Single substitutions in a minibinder against a bacterial DUF2442 domain-containing protein

Target sequence: MIIIDGICYADNFKKVLEVTSVSALDDYQLRVTFSTNEIKIFDFKPLLIYPAFVHLKDPVLFVNCYVDTDFGAVCWDENTDIATERLYQDGYAE

Starting design, 89 residues: NNNLVSDDEVKPKDAWPNEEPDGTLKVIYKFEGKGKTYVAVFEVTEKGISHEIWDAKTKKKIEGSNSPLYQAVRRKGEKLAIRFFRQLQ

The target site includes a hydrophobic patch (Ile2, Ile4, Ile7, Tyr9 and Phe13), the loop segment Lys14 to Val16, and Phe71 with its acidic neighbours Asp68, Asp70 and Asp81. The binder's strands cover the patch and loop, while its helix lies against the Phe71 region. All structures and binding effects described here come from computation, not experiment. Each candidate carries one binder substitution and is compared with the incumbent, the best design up to that point.

1. The model output for W16M is greatly impaired binding. Trp16, in the binder's first strand, packs against target Ile2, Ile4, Phe13, Lys14 and Lys15. With methionine, no reliable complex is predicted, suggesting that a slim, flexible chain cannot replace the broad indole ring.

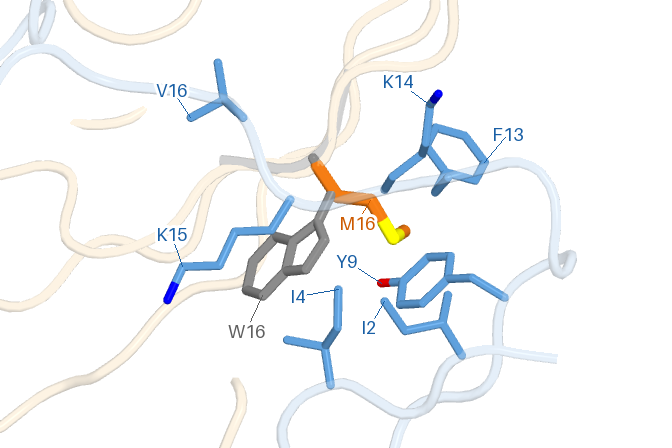
W16M overlaid on the earlier design's pose near target Ile2, Ile4 and Phe13, with the old side chain gray, the new one orange and target residues blue. These views use one predicted model apiece and draw its polar contacts as dashes; the text goes by what most predictions agree on, which may be fewer bonds.

2. With D14Y, the binder is predicted to hold the target far less firmly. Asp14, in the same strand, forms a salt bridge with target Lys15. Tyrosine removes the charge and the binding mode becomes uncertain, so the ion pair may help position this strand.

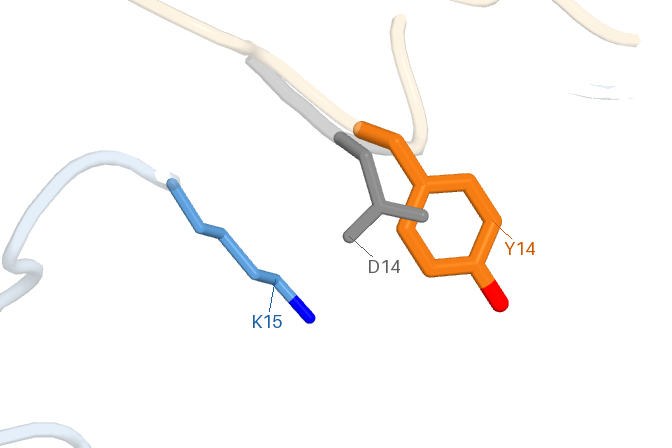
D14Y overlaid on the earlier design's pose, beside target Lys15.

3. The third-strand substitution V41L strengthens predicted binding. Val41 touches only target Tyr9, whereas the longer leucine also reaches Phe13, probably filling out the hydrophobic interface. Elsewhere, binder Pro17 gains a backbone hydrogen bond with target Lys14, and binder Lys26 pairs with target Asp11. Binder Glu20 also approaches that like-charged aspartate, and binder Lys59 leaves target Ile7. This candidate becomes the incumbent.

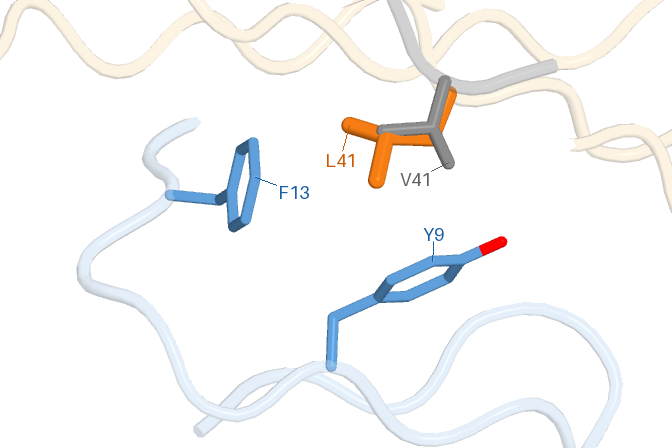
V41L with target Tyr9 and Phe13.

4. The Q87E variant's predicted affinity sinks far below the incumbent's. Gln87, in the binder's helix, packs against target Phe71 and Ala83 and hydrogen-bonds to Asp81 and the Ile82 backbone. Glutamate loses these interactions and places a negative charge near Asp81, which likely repels it.

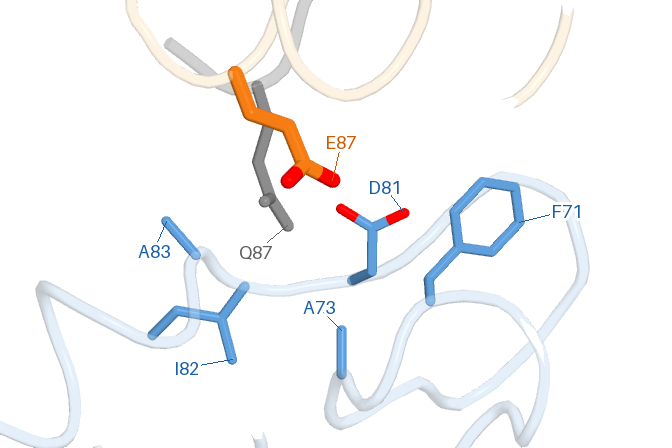
Q87E with target Phe71, Asp81, Ile82 and Ala83.

5. As for W16F, the binder is expected to bind worse. Phenylalanine meets the same target residues as Trp16, so no lost partner explains the decline. The smaller ring may simply cover them less completely.

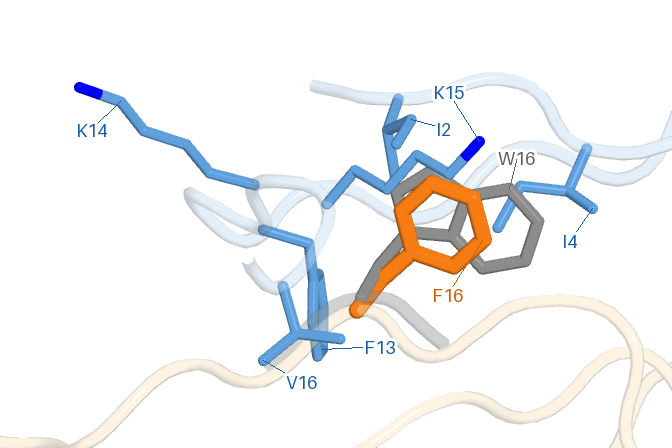
W16F with target Ile2, Ile4, Phe13, Lys14 and Lys15.

6. Substituting W16L gives a much weaker binder in the model. As with methionine, the extensive packing of Trp16 gives way to an uncertain pose. Hydrophobic character alone appears insufficient here.

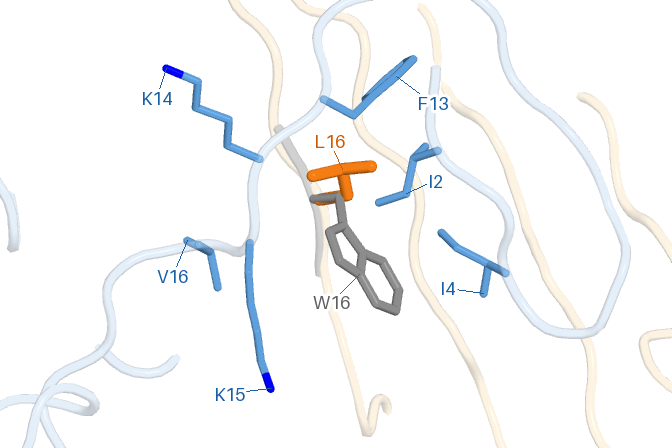
W16L overlaid on the earlier design's pose, near target Ile2, Ile4 and Phe13.

7. For P17Y, the model returns improved binding. Pro17, in the first strand, rests on target Val16 and shares a backbone hydrogen bond with Lys14. Tyrosine keeps both interactions and adds packing and a further hydrogen bond with Lys14. A ring lying along the lysine's aliphatic stem plausibly contributes to the gain. P17Y joins V41L in the incumbent.

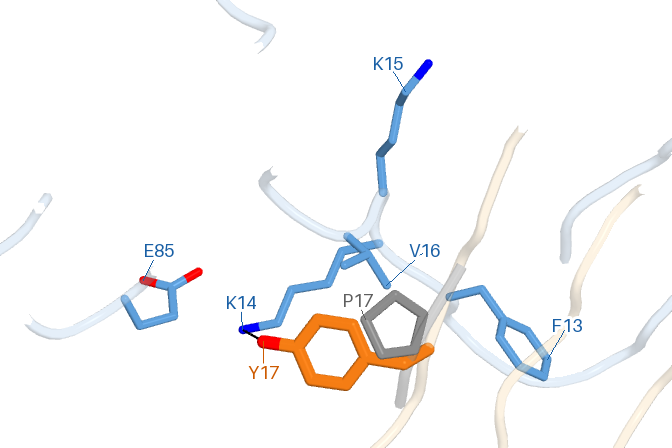
P17Y with target Lys14, Lys15 and Val16.

8. With W54Y, the binder is predicted to hold the target about as firmly as before. Either aromatic residue at this fourth-strand position packs against target Ile7, which suggests that the larger ring is dispensable. Binder Tyr17 additionally touches target Lys15, without evident benefit. The incumbent retains Trp54.

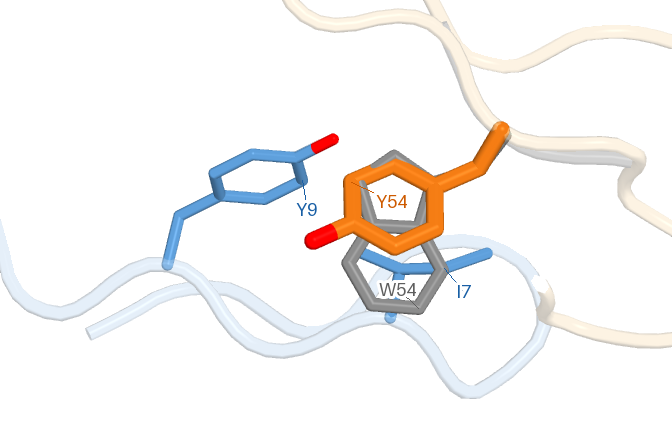
W54Y with target Ile7 and Tyr9.

9. In the binder's second strand, I28R weakens predicted binding. Ile28 sits against target Ile4, Tyr9 and Phe13, and arginine keeps only the aromatic partners. Binder Val39 also loses target Ile4, and binder Leu41 loses Tyr9. The long, charged side chain seems to disturb a closely fitted nonpolar cluster.

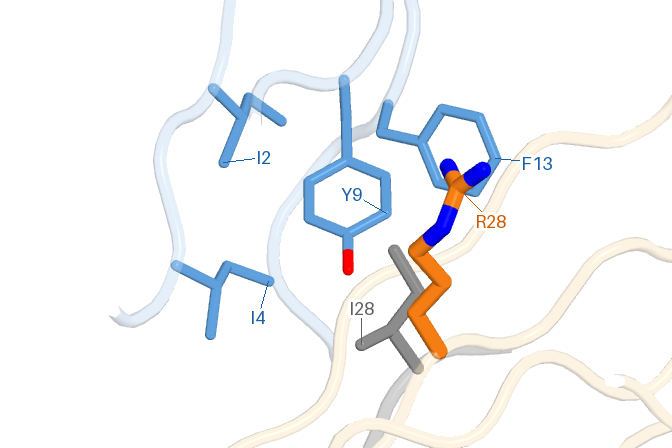
I28R with target Ile4, Tyr9 and Phe13.

10. The computed affinity of R83V falls well below that of the incumbent. From the helix, Arg83 forms salt bridges with target Asp68 and Asp81 while packing against Phe71. Valine preserves only the Phe71 contact, and binder Gln87 parts from target Ala83. The lost charge pairing is the likeliest cause.

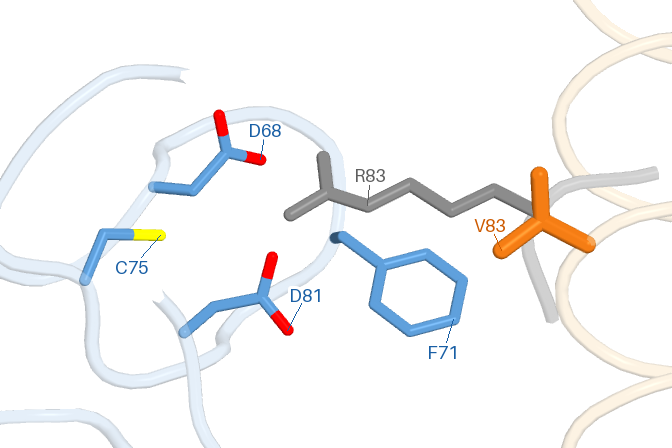
R83V with target Asp68, Phe71 and Asp81.

11. As for W16K, the prediction is for worse binding. Lysine still touches target Phe13 and Lys14 but gives up the tryptophan's contacts with Ile2, Ile4 and Lys15. The salt bridge from binder Asp14 to target Lys15 and the contact of binder Asn18 with target Asn12 also disappear. Reduced coverage fits every replacement at position 16, although the contacts do not explain why lysine costs less than methionine or leucine did in earlier designs.

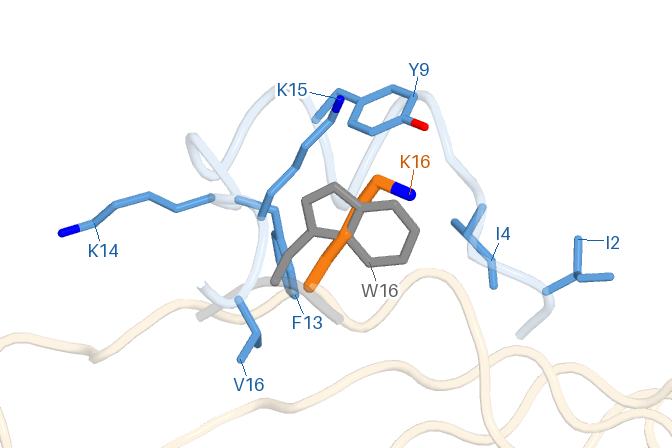
W16K with target Ile2, Ile4, Phe13, Lys14 and Lys15.

12. Introducing L80W yields a far weaker predicted binder. Leucine and tryptophan at this helix position both pack against target Asp70 and Phe71, but the variant loses the contact between binder Gln87 and Phe71. The bulky ring may prevent the helix from seating closely, though the contacts alone scarcely account for so large a drop.

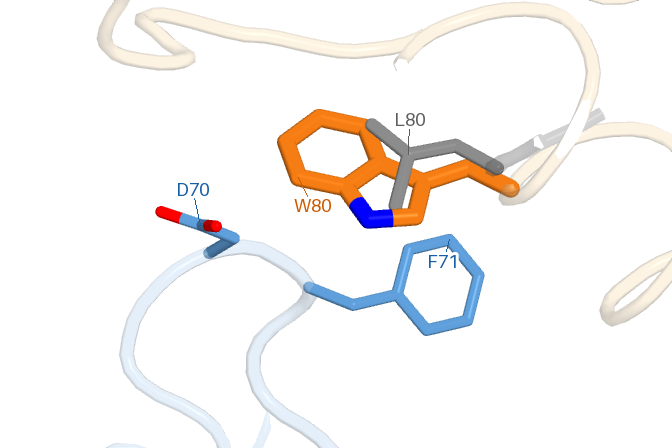
L80W with target Asp70 and Phe71.

13. The model reports impaired binding for P12A. Pro12, in the first strand, packs against target Asp70, while alanine offers it a backbone hydrogen bond instead. That bond apparently does not repay the loss of proline's packing or rigidity.

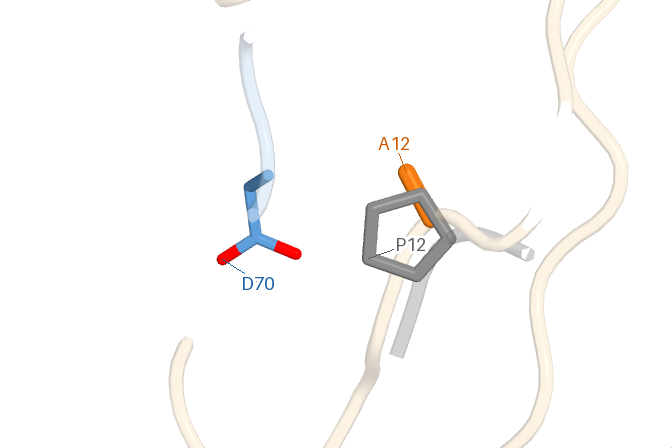
P12A with target Asp70.

14. With Q87H, the binder is expected to hold the target more firmly. In the incumbent, Gln87 packs against target Phe71 and Ala83 without a hydrogen bond to Asp81. Histidine keeps the packing and makes that bond, so its ring appears to suit both the nonpolar surface and the carboxylate. Binder Tyr17 also reaches target Lys15, while binder Asp8 comes near the like-charged target Asp70. Q87H is carried forward with V41L and P17Y.

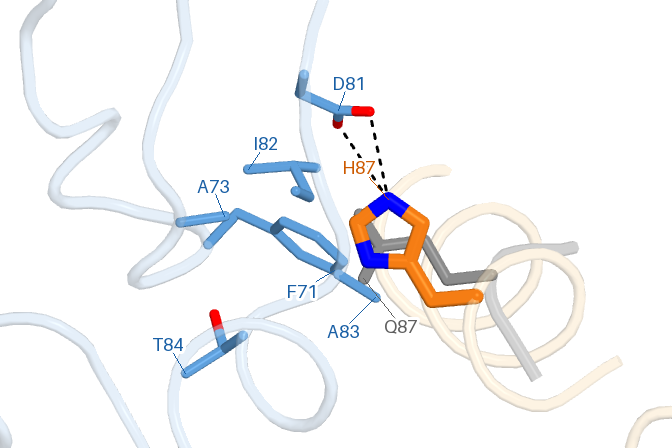
Q87H with target Phe71, Asp81 and Ala83.

15. At the same helix position, H87N weakens computed binding. Asparagine only grazes target Phe71 and Ala83 and lacks the histidine's bond to Asp81. Although it can donate hydrogen bonds, it is probably too small to span these partners.

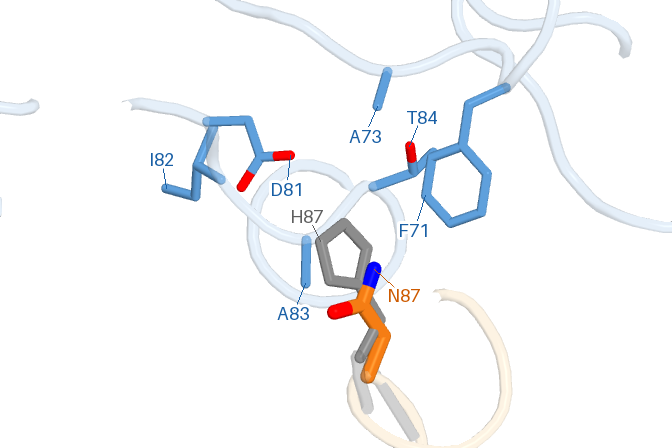
H87N with target Phe71, Asp81 and Ala83.

16. The I28Y variant's modelled affinity drops below the incumbent's. Like arginine, tyrosine retains target Tyr9 and Phe13 but loses Ile4, and binder Leu41 again separates from Tyr9. Binder Lys26 loses its salt bridge with target Asp11, while binder Lys59 regains target Ile7. Since tyrosine is uncharged, poor fit of a larger side chain is the more likely shared problem.

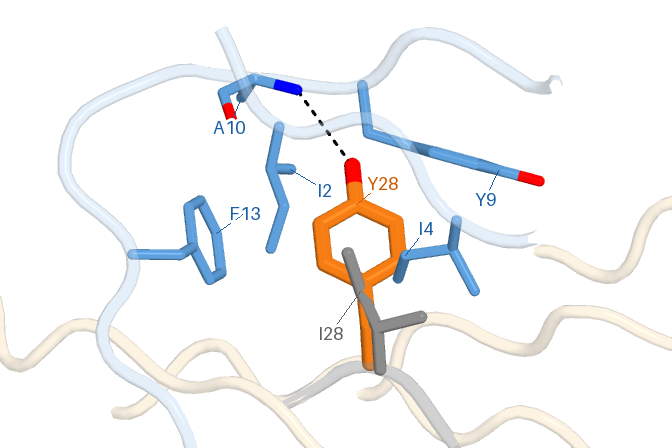
I28Y with target Ile4, Tyr9 and Phe13.

17. As for K30L, the binder is predicted to bind far worse. Lys30, in the second strand, forms a salt bridge with target Asp5, whereas leucine finds no lasting partner. Nearby packing shifts as well: binder Trp16 loses target Ile4, binder Trp54 gains it, and binder Ile28 reaches target Ile2. The salt bridge may therefore help keep the sheet aligned over the patch.

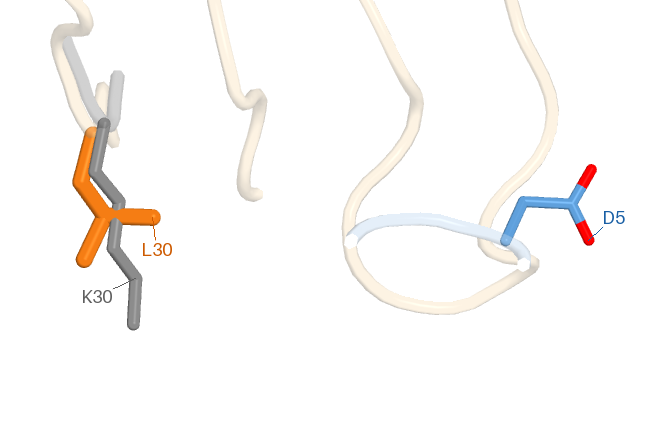
K30L with target Asp5.

The best design overall is candidate 14, V41L/P17Y/Q87H. It has a confidently modelled interface and is predicted to bind far better than the starting design.

Final sequence: NNNLVSDDEVKPKDAWYNEEPDGTLKVIYKFEGKGKTYVALFEVTEKGISHEIWDAKTKKKIEGSNSPLYQAVRRKGEKLAIRFFRHLQ

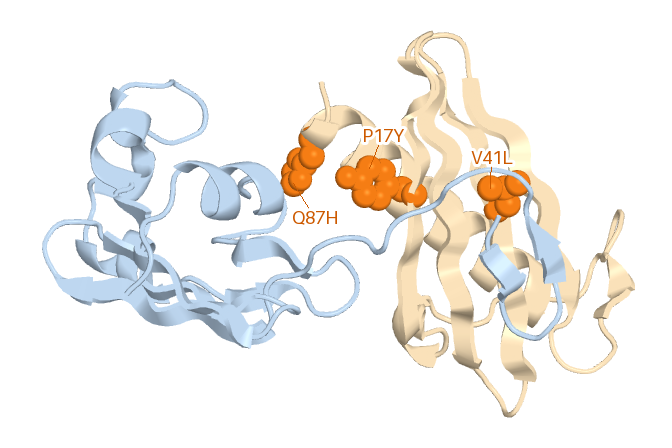
The final complex, with the target pale blue, the binder pale orange and the side chains that differ from the start shown as orange spheres.

Over the target's hydrophobic patch, the predictions favor a broad tryptophan at binder position 16, a compact isoleucine at 28 and a leucine at 41 that reaches both Tyr9 and Phe13. Tyrosine at 17 suits the target's Lys14 loop, and either tryptophan or tyrosine serves at 54. Around target Asp70 and Phe71, they favor proline at 12, leucine at 80 and a histidine at 87 able to pack while hydrogen-bonding to Asp81. They also favor keeping complementary charges: binder Asp14 with target Lys15, binder Lys30 with target Asp5, and binder Arg83 with target Asp68 and Asp81. The changes to avoid are removing those charges, shrinking residue 16, enlarging residue 28 or 80, and placing a short or acidic side chain at 87.